Fitting a helical minibinder to an N-acetyltransferase

The site on this N-acetyltransferase from Comamonadaceae poses a mixed chemical problem. Aromatic and aliphatic side chains lie among polar groups and exposed stretches of backbone, spread over helices and loops. A binder has to cover the greasy parts without stripping water from polar atoms for which it has no partner.

The target sequence is: MLREATLVELKTARLMLRPPQRQDFERYADLRANEATCRFIGGPCGRHEAWRTFLQLGGSWFLQAFGPFSVLDQTSGRWLGYAGPWYPQGWPCPEVIYALHPDCQGLGLAREALAVVADWVFTQQGWENISHFIHPDNIASQRLAAHLGAQNQGPGQLPEPWQAMPFDIWRLSRQQWQSHLSLHQALPGAP

The starting binder, with 63 residues in three helices, is: SLIEEVDRQFARLTPEQQRRVRIAVSAFRSFFGIDPDDEEGERIIAGFTLYRIEVAKEEDERQ

In silico complex, binder last:
């Protein structure tokens, strides 16, 4: 048991997802410095704040045995972003968060990552529901949530420091996810 | 030994509790690059594993 080096790994046609590792930080910091990518997650930040938030991603795994995955290009191993469950103290319900590097936009990679994450959360973590907290002006994220079968539940609120930022809660139940899979084919690239 | 105690406590967990402990411990070790073959690394991993065993039991007792 203690000497096993096995990590949770999720694979798709184009992606490999695994818990964060310290070497991911440089590309994470680049992503967090990008203004367009961070528009709906509080804006870009400097390297020192990026380090603090990066530790939180790891901490989720250490304390809860789930958290955001590092999303890697399966062929090159290049770090593309993060995606996964997120349930900090004070959250009204569990959510799934994601952010991909700007050069990954428009390729369906976020959809591909979120699909395998949803499946893992529903089958391996036993969650009955997941949510996405989405700014009402974030049309792209709303379309992605709808594509995965989530439904807009109306406005919600997050605790500090987010309490002034408007969010709608988009929710997806395990049953809705199973119905979605029956209509839209199997998950990409699963072995 | 400490390792024997960890193994004994781990073996008493349910399969689902064992799964949660394995995930957290492997993520912890991988994040920090801790060498389990190093004596200090072994102690760190064992201590964290005991912590995660207790957390796994407490999570289910809330039921």
């Amino acid at each position: 048991m203690l000497r096993e080096a096995t990590l949770v790994e999720l694979k798709t046609a184009r992606l490999m997802l695994r818990p964060p590792q310290r070497q991911d930080f440089e590309r994470y910091a680049d992503l967090r410095a990008n203004e367009a990518t961070c528009r709906f997650i509080g804006g870009p930040c400097g390297r020192h704040e990026a380090w603090r938030t990066f530790l939180q991603l790891g901490g989720s795994w250490f304390l809860q045995a789930f958290g955001p995955f590092s999303v890697l290009d399966q062929t090159s191993g290049r770090w593309l972003g993060y995606a996964g469950p997120w349930y900090p103290q004070g959250w009204p319900c569990p959510e799934v968060i994601y952010a991909l590097h700007p050069d990954c936009q428009g390729l369906g990679l976020a959809r591909e990552a979120l699909a395998v994450v949803a499946d893992w959360v529903f089958t391996q973590q036993g969650w009955e529901n997941i949510s996405h907290f989405i700014h009402p002006d974030n049309i792209a994220s709303q379309r992605l949530a709808a594509h995965l079968g989530a439904q807009n539940q109306g406005p919600g609120q997050l605790p500090e420091p987010w309490q002034a930022m408007p969010f709608d809660i988009w929710r997806l139940s395990r049953q809705q996810w199973q119905s979605h899979l029956s209509l839209h084919q199997a998950l990409p690239g699963a072995p | 030994s400490l390792i024997e105690e960890v193994d004994r406590q781990f073996a008493r967990l349910t399969p689902e509790q064992q799964r949660r402990v394995r995930i957290a411990v492997s993520a912890f070790r991988s994040f920090f690059g801790i060498d389990p073959d190093d004596e200090e690394g072994e102690r760190i991993i064992a201590g964290f594993t005991l912590y995660r065993i207790e957390v796994a039991k407490e999570e289910d007792e809330r039921q």

Every structure here, and the effect of every sequence change, is inferred by computation rather than measured. Each mutant is made from, and compared with, the best design so far, called the reference. Swaps always refer to the binder.

The first mutant, S26A in helix 2, is predicted to bind more tightly. Ser26 hydrogen-bonds to the backbone of target Thr6, whereas Ala26 rests against target Ala5 and Leu7. A methyl group plausibly suits these nonpolar neighbours better than a hydroxyl, which must shed water to enter the interface. Other contacts shift too, including a new hydrogen bond from binder Arg29 to the backbone of target Ala5. This mutant becomes the reference.

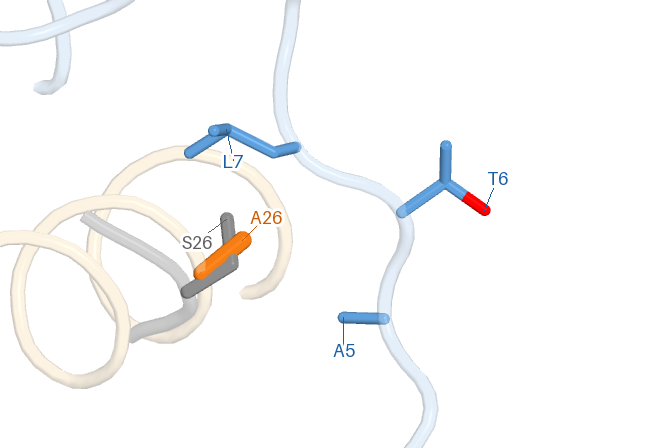
S26A beside target Ala5, Thr6 and Leu7, with the old side chain in gray, the new one in orange and target residues in blue. Dashes in these pictures mark polar contacts in a single prediction; the discussion ignores those that don't recur across predictions.

With A26G and F48L together, computed binding goes down sharply. Gly26 only grazes the target loop that Ala26 sits against, while Leu48 in helix 3 still meets target Phe62, as Phe48 does. Glycine removes a packing methyl and tends to loosen a helix, and leucine gives up an aromatic pairing. Either could contribute, and neither swap is kept.

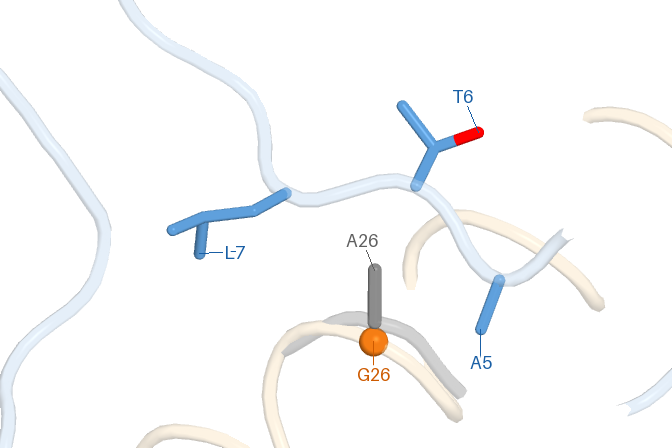
A26G beside target Ala5, Thr6 and Leu7.

F10Y, in helix 1, leaves computed binding about the same. The ring trades its contact with target Leu2 for one with target Met1, so it stays at the target's N-terminus, where the added hydroxyl seems to offer little. The reference keeps Phe10.

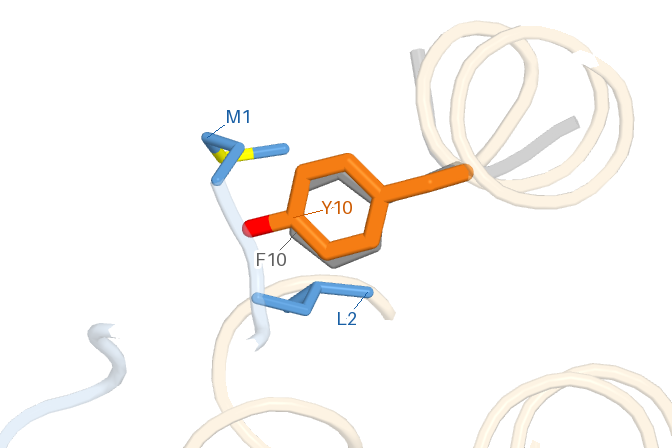
F10Y with target Met1 and Leu2.

The mutant carrying R22F and D37P is predicted to bind more weakly. In helix 2, binder Arg22 lies against target Ala5, and Phe22 extends that contact to target Met1 and Glu4. In the loop after this helix, Pro37 loses the salt bridge from Asp37 to target Arg3, and it may also constrain the backbone. The loss cannot be assigned to one swap, but wider contact at one position evidently guarantees no gain. Both are dropped.

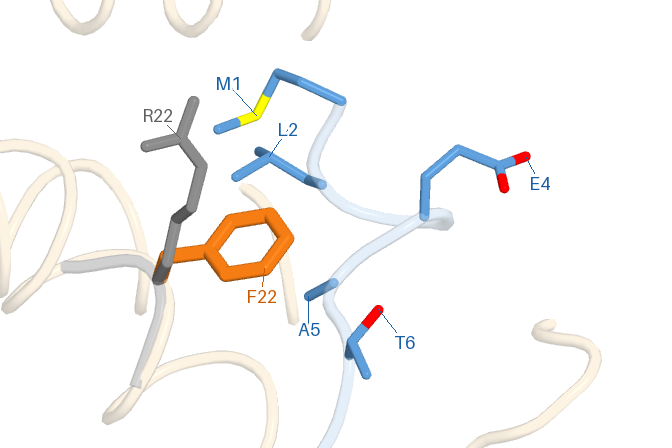
R22F among target Met1, Leu2, Glu4, Ala5 and Thr6.

Pairing A26R with F31S, both in helix 2, sends computed binding far down. The mutant has no reliably modelled position on the target, so only the old contacts can guide us. Binder Phe31 nestles among target Pro20, Gln21, Phe54, Gly58 and Phe62, and its backbone hydrogen-bonds to that of target Arg22. Serine would leave this pocket largely empty, while arginine may be too large for the space Ala26 occupies. The reference stands.

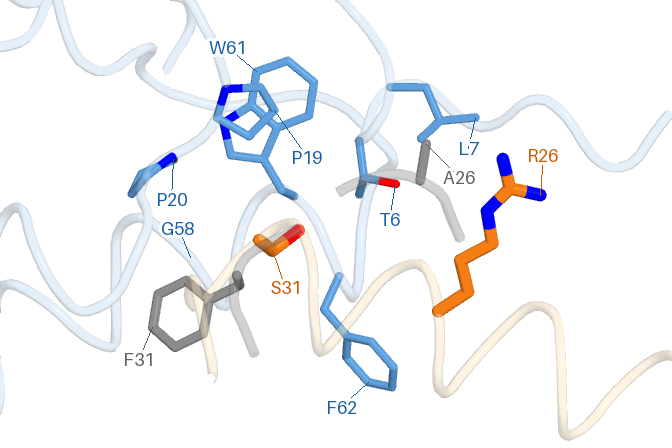
F31S and A26R with target Thr6, Leu7, Pro19, Pro20, Gly58, Trp61 and Phe62.

R19L in helix 2 and I45D in helix 3 together make little difference to predicted binding. Leu19 cannot replace the hydrogen bond from Arg19 to the backbone of target Gln124, and Asp45 loses the faint contact of Ile45 with target Arg3. Both interactions look dispensable, although small packing gains along helix 2 may compensate. Notice that placing an acid near an arginine does not automatically create a salt bridge. Neither swap is carried forward.

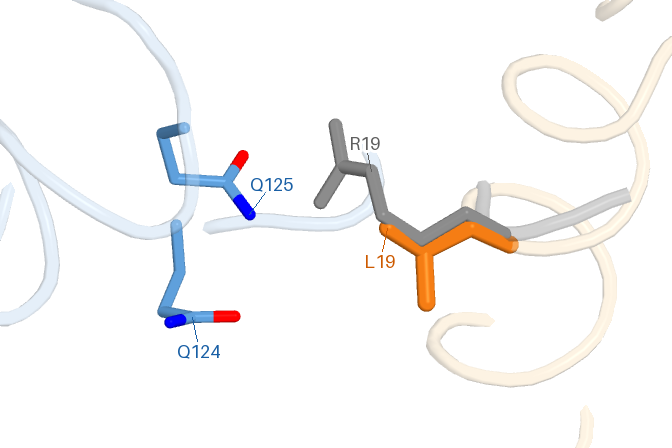
R19L near target Gln124 and Gln125.

For I3M with F31Q, the prediction is much weaker binding. Ile3, in helix 1, has no lasting contact with the target, and the mutant cannot be placed with confidence. Suspicion falls on position 31, where glutamine offers a flexible polar amide to a mostly nonpolar pocket, though this pair does not isolate it. Both swaps are discarded.

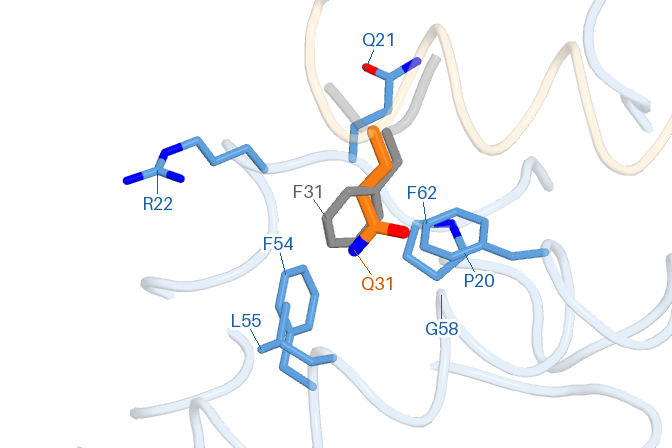
F31Q with target Pro20, Gln21, Arg22, Phe54, Leu55, Gly58 and Phe62.

When E16N is combined with T49A, computed binding holds roughly level. Position 16 in helix 2 makes no steady target contact with either side chain. In helix 3, Thr49 leans on target Leu2, which the shorter Ala49 scarcely reaches. The salt bridge from binder Asp37 to target Arg3 also disappears, as does the hydrogen bond from binder Arg52 to the backbone of target Phe62, suggesting that neither is essential. The reference is unchanged.

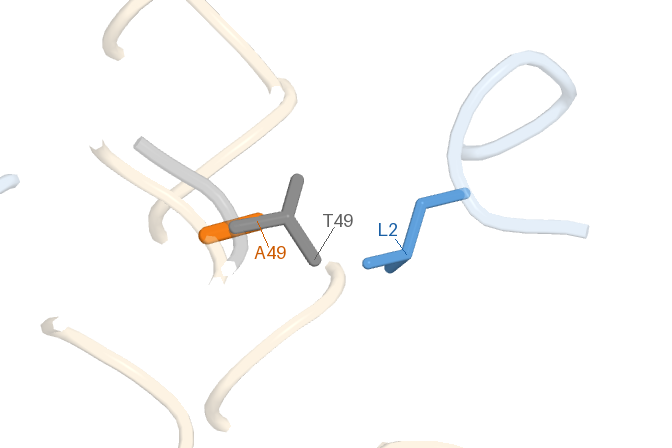
T49A next to target Leu2.

E42N and R52Q, both in helix 3, give a mutant predicted to bind far more weakly. Arg52 hydrogen-bonds to the backbone of target Phe62 and Leu63, but Gln52 reaches only Phe62. Asn42 loses the slight contact of Glu42 with target Arg3, and the binder's Asp37 salt bridge goes as well. Since the previous mutant tolerates losing that bridge, likelier causes are the missing reach and charge of Arg52 or the missing charge of Glu42. The reference retains both residues.

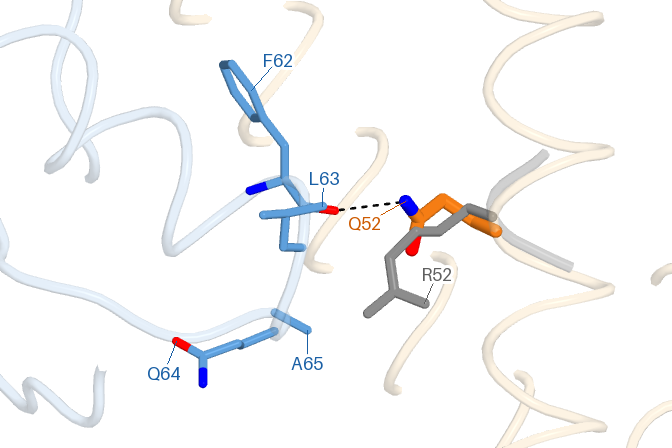
R52Q beside target Phe62, Leu63, Gln64 and Ala65.

The single swap V6A in helix 1 has no clear effect on predicted binding. Valine and alanine alike only brush target Leu2, so there is probably little packing to lose. Val6 stays.

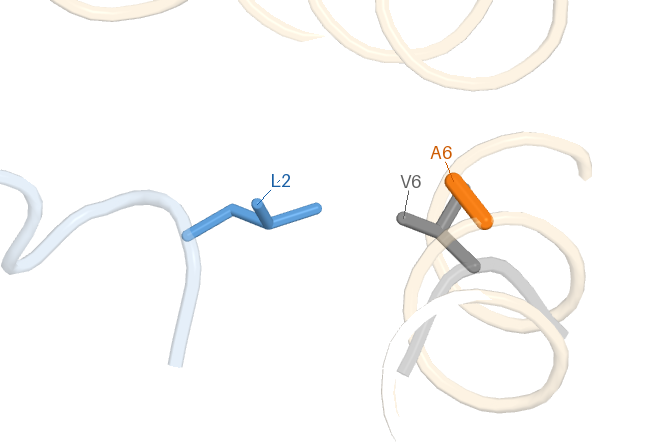
V6A near target Leu2.

With F31V alone, computed binding goes down steeply, and no trustworthy arrangement of the complex emerges. This isolates binder position 31. Valine is hydrophobic, but it is short, branched close to the backbone and less comfortable in a helix. Taken with the serine and glutamine mutants, the result suggests that the pocket between target Pro20, Phe54 and Phe62 needs the size and flat shape of a ring as well as a nonpolar surface. Phe31 is retained.

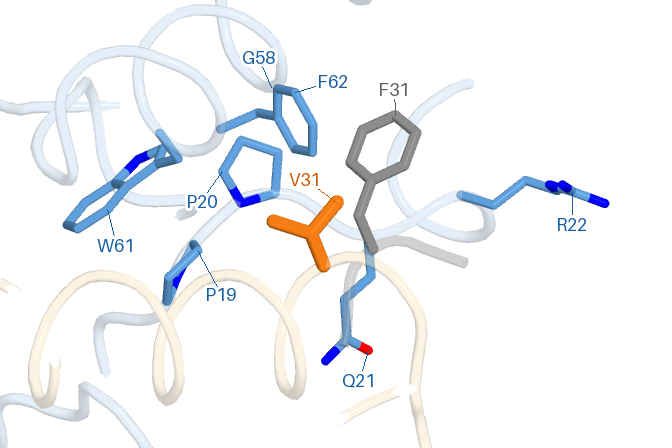
F31V with target Pro19, Pro20, Gln21, Arg22, Gly58, Trp61 and Phe62.

The helix 2 mutant with I23V and R29A is predicted to bind about as well as the reference. Val23 keeps the contacts of Ile23 with target Val8, Trp61 and Ala65, so this patch seems to accept a slightly smaller aliphatic group. Ala29 gives up the hydrogen bonds from Arg29 to the backbone of target Arg3 and Ala5, while binder Asp7 gains one to the backbone of target Met1. The pair is not adopted.

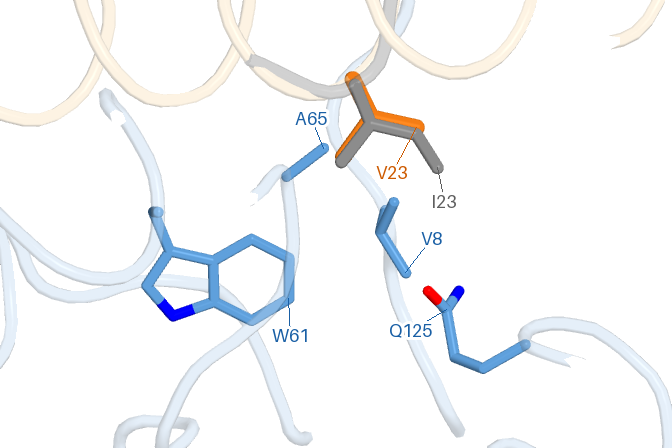
I23V among target Val8, Trp61, Ala65 and Gln125.

F31R together with F32E lowers computed binding greatly. In the reference, both of these helix 2 rings touch target Phe62; in the mutant, the binder's placement is too uncertain to read contacts from. Burying charges against a nonpolar surface is costly, which is a reasonable explanation, although the share due to position 32 is unknown. Both phenylalanines stay.

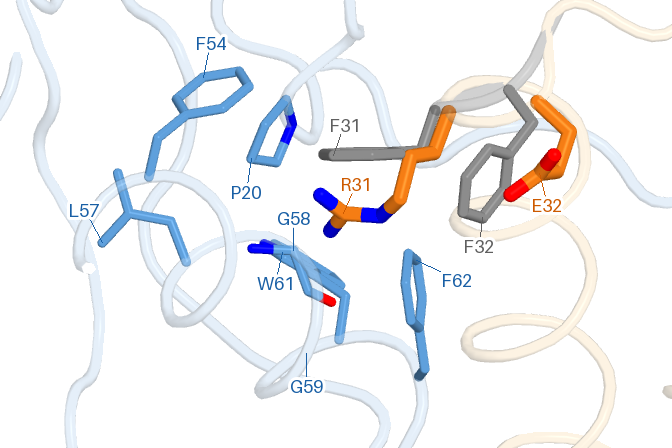
F31R and F32E, laid onto the earlier design's pose, with target Pro20, Phe54, Leu57, Gly58, Gly59, Trp61 and Phe62.

When A24S is paired with R29A in helix 2, computed binding goes up. Ala24 simply touches target Ala65, whereas Ser24 hydrogen-bonds to the backbone of target Trp61, Phe62 and Ala65 and also sits against Phe62. Ala29 again makes no steady contact. The end of a helix, as the target presents here, often leaves carbonyls available to a small hydroxyl. That makes serine the likelier source of the gain, particularly as R29A brings none alongside I23V, but neither swap is tested alone. Both enter the reference.

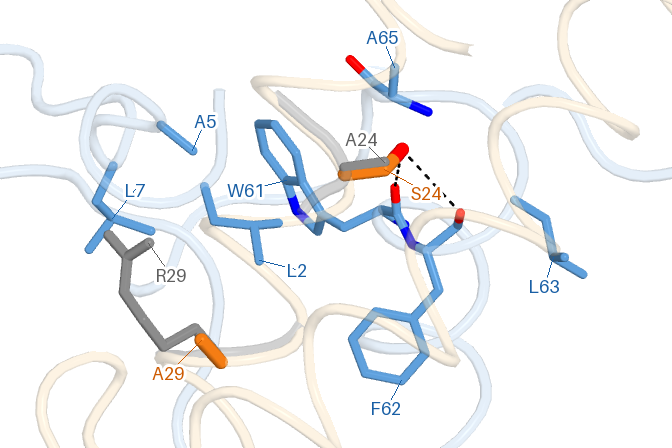
A24S and R29A with target Leu2, Ala5, Leu7, Trp61, Phe62, Leu63 and Ala65.

Adding T49S and Y51F in helix 3 yields a mutant predicted to bind more tightly. Tyr51 hardly reaches target Leu63, but Phe51 settles against it, perhaps because a ring without a hydroxyl is easier to bury beside leucine. Ser49 keeps only a glancing contact with target Leu2, where Thr49 meets both Met1 and Leu2, and binder Phe10 and Val21 now close in on that leucine. The contributions cannot be separated, and both swaps are kept.

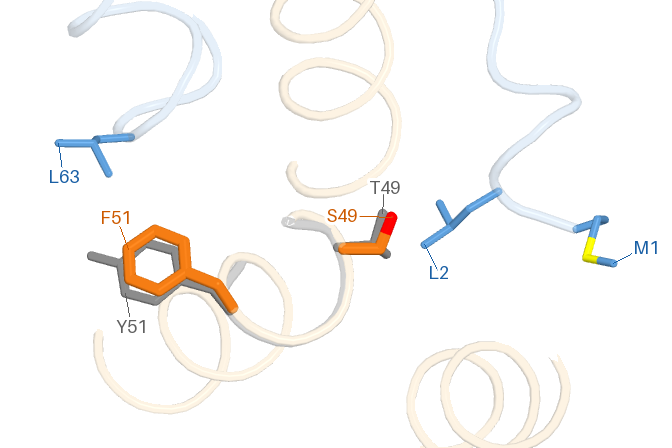
T49S and Y51F with target Met1, Leu2 and Leu63.

This mutant is the best design overall. It carries A24S, S26A, R29A, T49S and Y51F, has a confidently modelled interface, and is predicted to bind far more tightly than the start.

Its sequence is: SLIEEVDRQFARLTPEQQRRVRISVAAFASFFGIDPDDEEGERIIAGFSLFRIEVAKEEDERQ

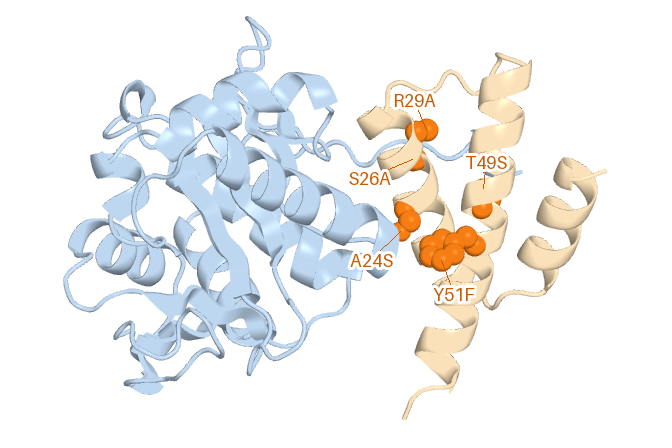
The whole final complex, with the target in pale blue, the binder in pale orange and the side chains that differ from the start as orange spheres.

The predictions favor a binder whose second helix carries most of the interface. The clearest preference is for phenylalanine at position 31, in the pocket lined by target Pro20, Phe54, Gly58 and Phe62, with binder Phe28, Phe32 and Phe48 also gathered around target Phe62. Close to the target surface, they favor small side chains matched to their surroundings: alanine at 26 against target Ala5 and Leu7, and probably serine at 24 beside exposed backbone. Position 23 appears to accept either isoleucine or valine.

In helix 3, the favored design keeps Arg52 for the target backbone at Phe62 and Leu63, keeps Glu42 for a salt bridge with target Arg3, and combines Ser49 with Phe51, although the evidence for these comes from paired swaps. Binder positions 6, 10, 16, 19, 29 and 45 appear to tolerate the changes tried. The predictions argue most firmly against a small, polar or charged residue at 31, and also against glycine at 26 with leucine at 48, phenylalanine at 22 with proline at 37, and neutral amides at both 42 and 52.